# A helical minibinder on an ADP ribosyltransferase domain

The starting design is a 78-residue minibinder that sits on its target mainly through its first two helices and the loop between them. The target is an ADP ribosyltransferase domain-containing protein from Methanimicrococcus sp. Hf6.

Target sequence: MHLDTAIQKSRIEEEIWIYRGVLDISWLNNSQIGGIFTEKAFGSFSIDISHAYQYTNLEKPIIFQIKLNSEMRALYIDKAENEILRPREITYRIVDKRIEKVKGINNEIEIFIIEEVWSD

Starting binder: HRIAATVKRRARRLAATADPDEEFTKSEVANQIGSPMKMVQEVIEKASKKKGGKPFNKKDLQKIAKDIVDVLDKEFGQ

Predicted complex (target, then binder):
């Protein structure tokens, strides 16, 4: 309730990439490019990909990334995690996938690039 | 412990902010709490087995959050 209001009053003026580590994608109906999903709860992202990485299955790391712009509501809520909280009930579309190789990490990271869907 | 604190916060937030008539699958709850720690995953799995795999309502989320807080406090010290 108060959190819903705080997020709706908030935006980040810069265009930045934000990241979300997930344990798996079993919660997606369609994980292919073009797939659409709705996040029922507040989406928790980080501006720091290394923080998002810590919340993945490290044997098969998966990270969602989205480019945040000034028209998107988002609240910076935690400095320790660099956490960005987004409104409830946001629908996203998977627009691309790529594999990220990071020096010092054995397992490749699967990146899902998502965009917000604005039409109801 | 930073990760434990974050996981507790996420679990409490999900339980507190879910609408009373909303339902969440096991996978959705696991994703929202987003804990890499097996002890947290086991709390969610046990709750799902008690419900025969059916989705969680707000009351279920409140219990899951309490159980997660309890196991993390025991493991990492209050």
């Amino acid at each position: 309730m108060h959190l819903d209001t705080a997020i709706q009053k908030s935006r980040i003026e810069e265009e930045i990439w934000i990241y979300r580590g997930v344990l798996d994608i079993s919660w997606l109906n369609n994980s292919q490019i073009g797939g659409i999903f709705t996040e029922k709860a507040f989406g928790s992202f980080s501006i720091d990909i290394s923080h998002a990485y810590q919340y993945t299955n490290l044997e098969k790391p998966i990270i969602f990334q989205i480019k945040l712009n000034s028209e998107m509501r988002a609240l910076y809520i935690d400095k320790a995690e660099n956490e960005i909280l987004r409104p409830r009930e946001i629908t996203y579309r998977i627009v691309d996938k790529r594999i990220e190789k990071v020096k010092g990490i054995n397992n490749e990271i699967e990146i899902f690039i998502i965009e917000e869907v604005w039409s109801d | 412990h930073r990760i434990a604190a974050t996981v507790k916060r996420r679990a409490r937030r999900l339980a507190a902010t879910a609408d009373p008539d909303e339902e969440f699958t096991k996978s959705e709850v696991a994703n929202q709490i987003g804990s890499p720690m097996k002890m947290v995953q086991e709390v969610i799995e046990k709750a799902s087995k008690k419900k025969g795999g059916k989705p969680f309502n707000k009351k279920d989320l409140q219990k899951i959050a309490k159980d997660i807080v309890d196991v993390l406090d025991k493991e990492f010290g209050q």

All structures and binding effects here are computed, and none has been tested experimentally.

Along helix 1, the binder's R2, R9 and R13 pair with an acidic patch formed by the target's D78, E81 and E83, while its I3, T6 and R10 lie against target Y55. The loop passes target R88 and K40, and helix 2 reaches target W27 and E39. This design is our first reference, and each variant is built on, and compared with, the best design so far.

## Helix 1 and the surface around target Y55

The first variant, R2F with I3F and E28Q, is predicted to make the binder far less potent. No reliable pose emerges, so we can only reason from the reference. There, R2 forms a salt bridge to target E81 and a hydrogen bond to target Q54, neither of which phenylalanine can supply. Extra bulk at position 3 and the loss of E28's charge opposite target K40 may also matter.

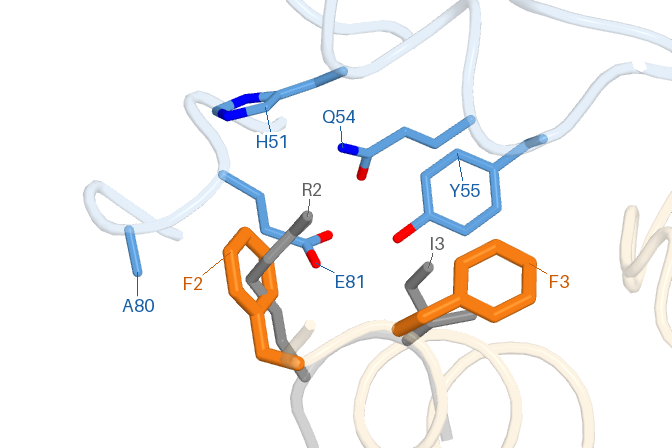
R2F and I3F near target Q54, Y55 and E81, with old side chains gray, new ones orange and target residues blue. In every panel, a dashed line is a polar contact in that particular model; some don't hold up in repeat predictions, and the text doesn't count them.

With R2Y, R10L, S35V and P36L in place, the binder is expected to bind much worse. Again the model cannot place it with confidence. R2 loses its charge, and R10 and P36, both neighbors of target Y55, are replaced along with the barely engaged S35, so no one mutation can be blamed.

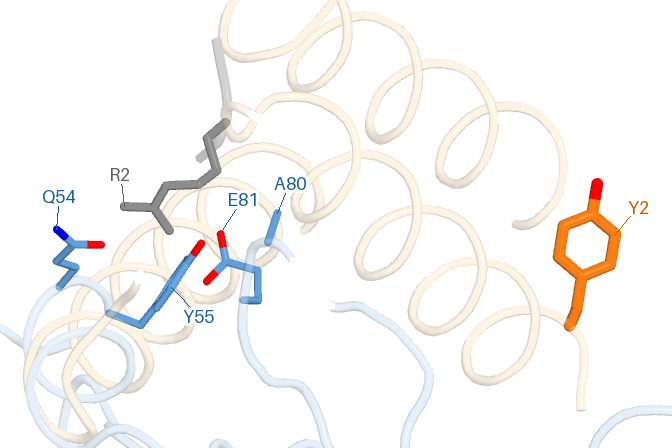
R2Y near target Q54, A80 and E81, with the variant laid onto the reference pose.

## Helix 2 and the loop leading into it

If the binder takes L14F and N31R, the complex is predicted to form more readily. On helix 1, F14 packs against target A41, which leucine only grazed. On helix 2, R31 keeps the contact with target W27 and adds a salt bridge to target E39, despite lying near the positive target R20. These gains seem to outweigh losing D19's bridge to target R88 and S27's packing on target W27. This variant becomes the reference.

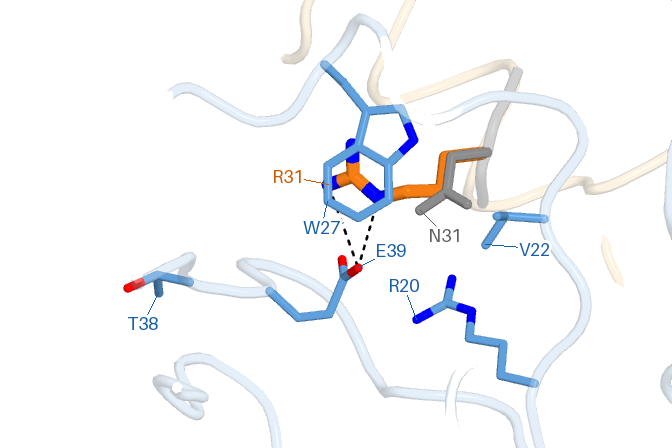
N31R among target R20, W27 and E39.

Predicted binding deteriorates after F24Y and R31A. Y24 rests on target K40 just as phenylalanine did. A31 still touches target W27 and makes a backbone hydrogen bond with target R20, but it cannot pair with target E39. That missing salt bridge is the likeliest cost, although the tyrosine may contribute.

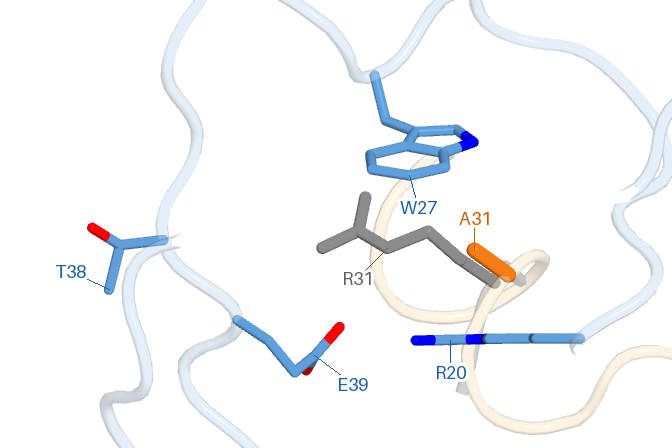
R31A beside target R20, W27 and E39.

D19H with F56L leaves predicted potency about the same. H19 packs against target R88, which the aspartate now scarcely reaches, and binder E22 picks up a salt bridge to the same arginine. Position 56 has no lasting target contact either way. The new contacts bring no evident benefit, and the reference stands.

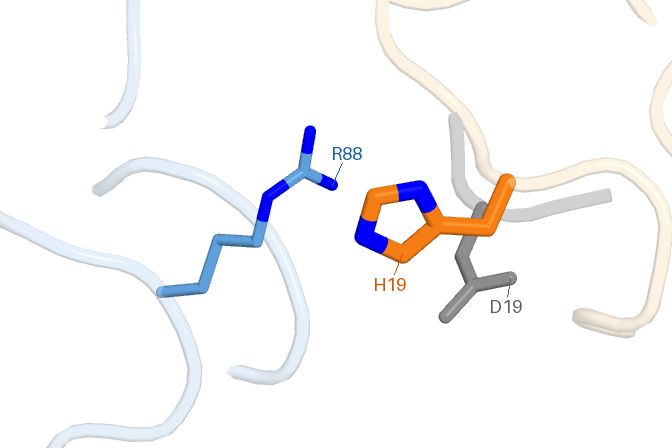
D19H next to target R88.

Carrying R10Y, E23T, S27M and R31V, the binder is expected to bind far worse. There is no trustworthy pose to inspect. Valine at 31 rules out the bridge to target E39, but the variant also alters side chains beside target Y55, K40 and W27, so the cause stays open.

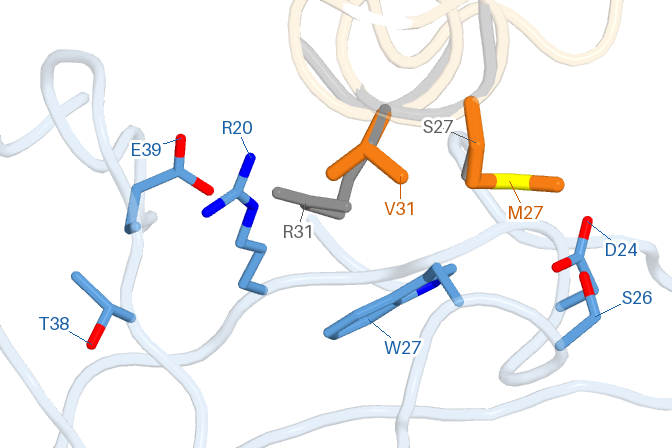
R31V and S27M near target W27 and E39, with the variant laid onto the reference pose.

Given D19H, I33V, I44L and Q62K, the complex should form more readily, by prediction. H19 again packs on target R88, while the other mutations make no steady contact with the target. Helix 1 changes partners: I3 adds target Q54, and R10 leaves target Y55 for a salt bridge with target E83. Since D19H made no difference alongside F56L, the other mutations may help by adjusting the binder's own fold. All four pass into the new reference.

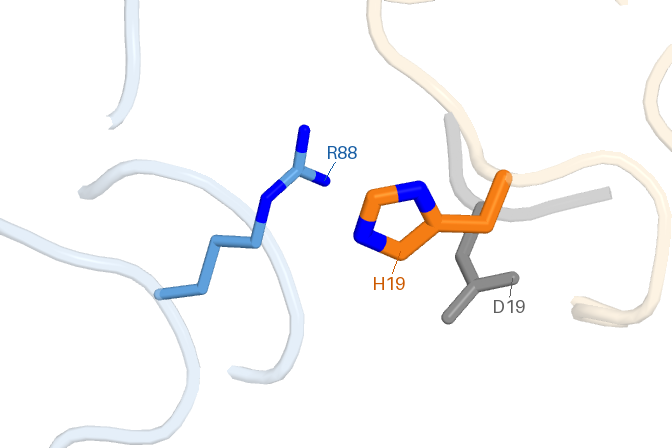
The D19H side chains beside target R88.

## The acidic patch and its borders

Modeled binding falls sharply after R10H, F14V and E28D. H10 offers target E83 a hydrogen bond in place of a salt bridge, V14 loses hold of target A41, and D28 hardly reaches target K40, with which glutamate paired. Each side chain is smaller than before, and the combined loss of reach and charge pairing probably explains the drop.

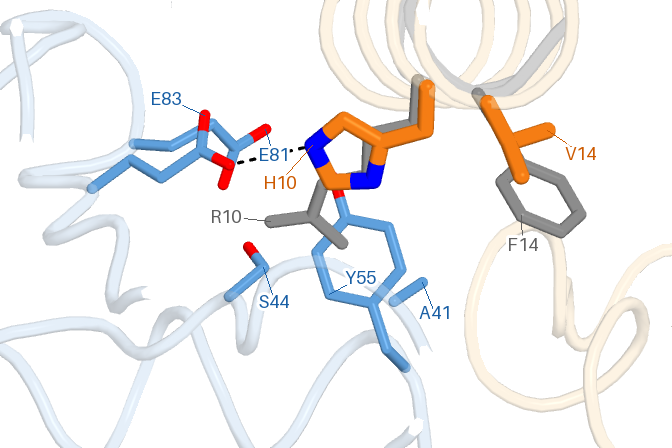
R10H and F14V with target E83, Y55 and A41.

T17V, H19Y, E28Q and P36K together render the binder much less potent in the prediction. Its pose is undetermined. In the reference, P36 nestles against target Q54, Y55 and L58, and a flexible, charged lysine seems a poor substitute for that compact ring. The contacts of T17, H19 and E28 around target F42, R88 and K40 are also at stake.

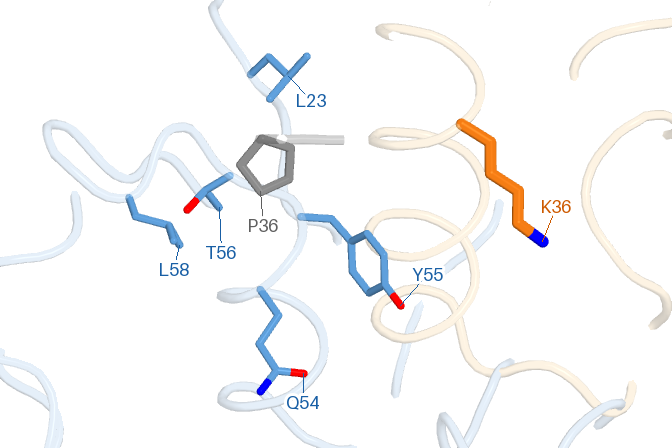
P36K near target Q54, Y55 and L58, with the variant laid onto the reference pose.

With R13L, E22Q and S27M, the binder is predicted to bind worse. R13 does two jobs, laying its aliphatic stem on target L3 and L85 while its tip pairs with target E83. Leucine keeps only target L3. Q22 trades the bridge to target R88 for a hydrogen bond to target E89, and binder P36 slips off target Y55. M27 packs on target S26 and W27, apparently without making up for those losses.

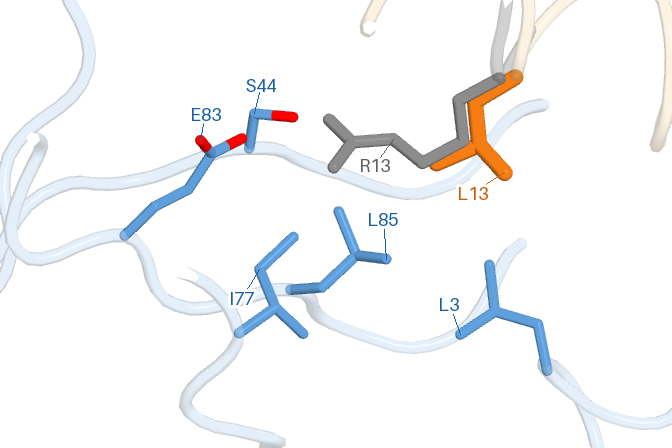
R13L among target L3, E83 and L85.

If the binder undergoes R10E and E28D, the complex is expected to form far less readily. No dependable pose is found. R10E puts a carboxylate where arginine paired with target E83, so repulsion is a natural explanation, though shortening E28 may also cost its bridge to target K40.

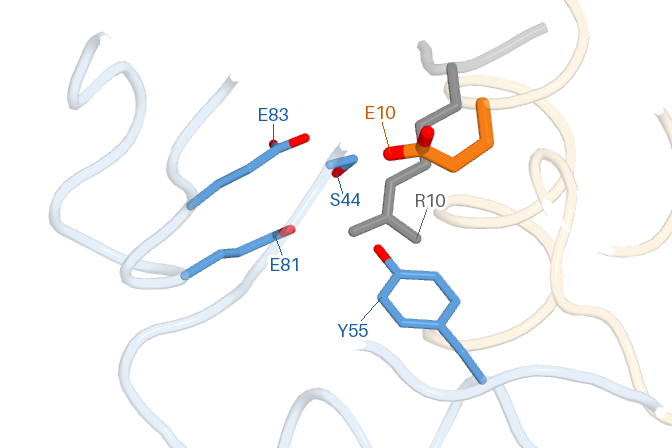
R10E near target Y55, E81 and E83.

Predicted binding is also much weaker after R2H, R13E, E28Q and P36K. The model settles on no clear arrangement. Histidine at 2 is shorter and mostly neutral, and glutamate at 13 would face target E83, so the match to the acidic patch probably suffers. The accompanying mutations at 28 and 36 prevent a firmer assignment.

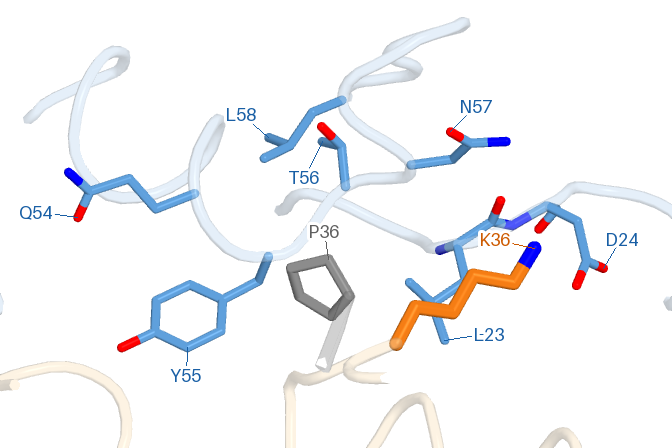
P36K beside target Y55, T56 and L58, with the variant laid onto the reference pose.

## Helix 2 and the tip of helix 1

S27A, E28D and Q32D make the binder more potent in the prediction. A27 packs on target W27, which serine only brushed, while binder T17 and F24 gain contact with target L3 and A41, respectively. Yet D28 gives up the bridge to target K40 and lies near target E39. D32 abandons glutamine's contacts with target E39, A41 and F42 and approaches another acid, target E83. H19 also leaves target R88. Better nonpolar packing may compensate, but the contacts do not fully explain the gain. This is the new reference, and it shows that E28D need not be harmful in every combination.

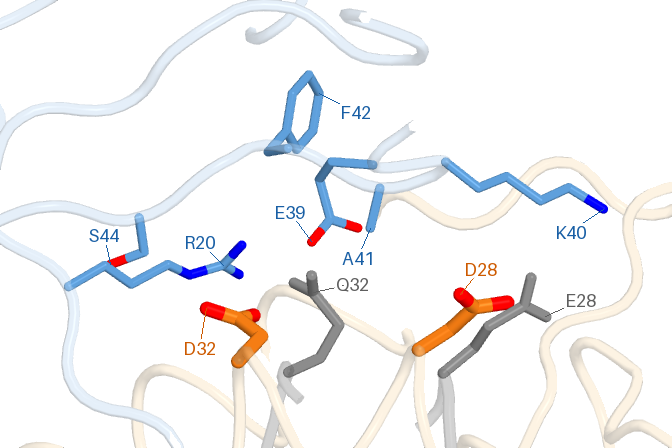
Q32D and E28D near target E39, K40, A41 and F42.

With I3T, E22Q and S35R in place, the binder is expected to bind much worse. T3 loses isoleucine's packing on target Q54 and Y55. R35 moves onto those residues and pairs with target E81, while R2 loses its bonds to target Q54 and E81, and T6 leaves target Y55. Q22 keeps only a hydrogen bond to target R88. It looks as though the tip of helix 1 is dislodged, and new contacts from R9, R10 and R35 do not compensate.

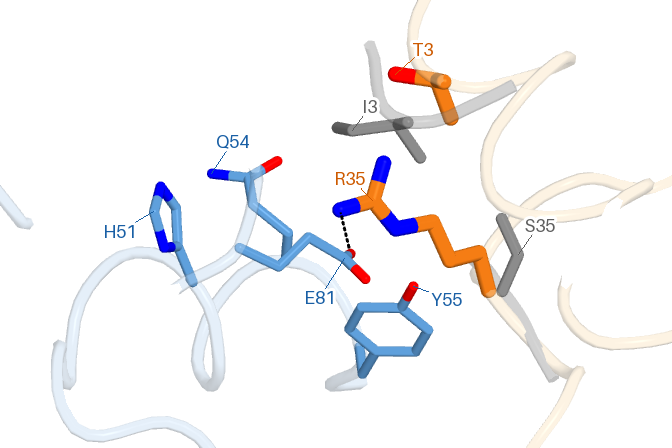
S35R and I3T around target Q54, Y55 and E81.

If the binder takes R2S, E23Q, A27I and D32E, the complex is predicted to form much less readily. The pose is too uncertain to read. Serine cannot replace R2's bridge to target E81, and isoleucine might crowd target W27, but neither effect can be separated from the mutations at 23 and 32.

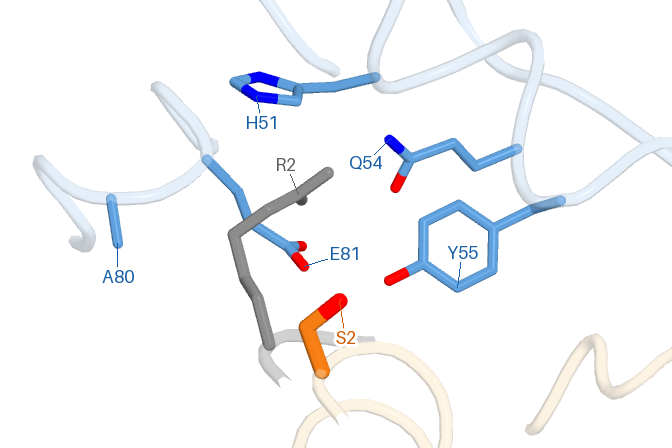
R2S near target Q54, A80 and E81.

Modeled binding declines after I3L and D32Q. Q32 recovers its contacts with target E39, A41 and F42, and H19 returns to target R88. However, the binder's L3 holds target Y55 without Q54, R2 loses its hydrogen bond to target Q54, and F24 leaves target A41. Either mutation could be responsible, and restoring attractive hydrogen bonds is evidently no guarantee of a gain.

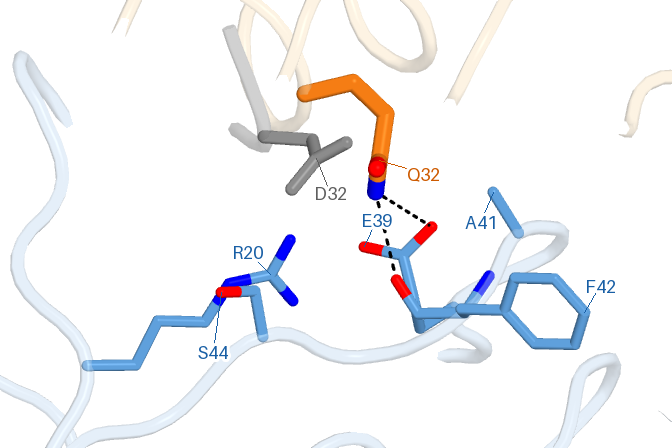
D32Q beside target E39, A41 and F42.

## The interface as a whole

The best design carries L14F, D19H, S27A, E28D, N31R, Q32D, I33V, I44L and Q62K. It has a confidently modeled interface and is predicted to bind far better than the start.

Final binder: HRIAATVKRRARRFAATAHPDEEFTKADVARDVGSPMKMVQEVLEKASKKKGGKPFNKKDLKKIAKDIVDVLDKEFGQ

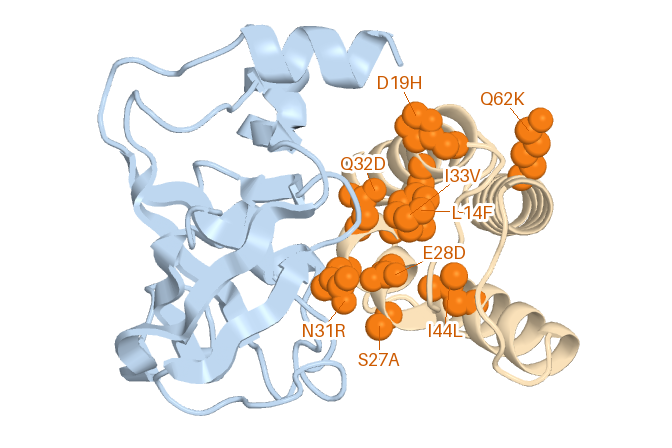
The final complex, with the target pale blue, the binder pale orange and side chains that differ from the start as orange spheres.

The predictions favor long, positive side chains facing the target's D78, E81 and E83, supplied by binder R2, R9, R10 and R13, with R31 serving target E39. They also favor close nonpolar packing: binder I3 and P36 on target Q54 and Y55, F14 and F24 on target A41, and A27 on target W27. The two aspartates on helix 2 are accommodated despite nearby acids, and a salt bridge to target K40 appears dispensable.

The mutations to avoid are those that neutralize or reverse the interface arginines, reshape I3 or P36, or add an arginine at 35 that may compete with R2. Because every variant combines mutations, these preferences are inferred from patterns, and none is established for a single residue.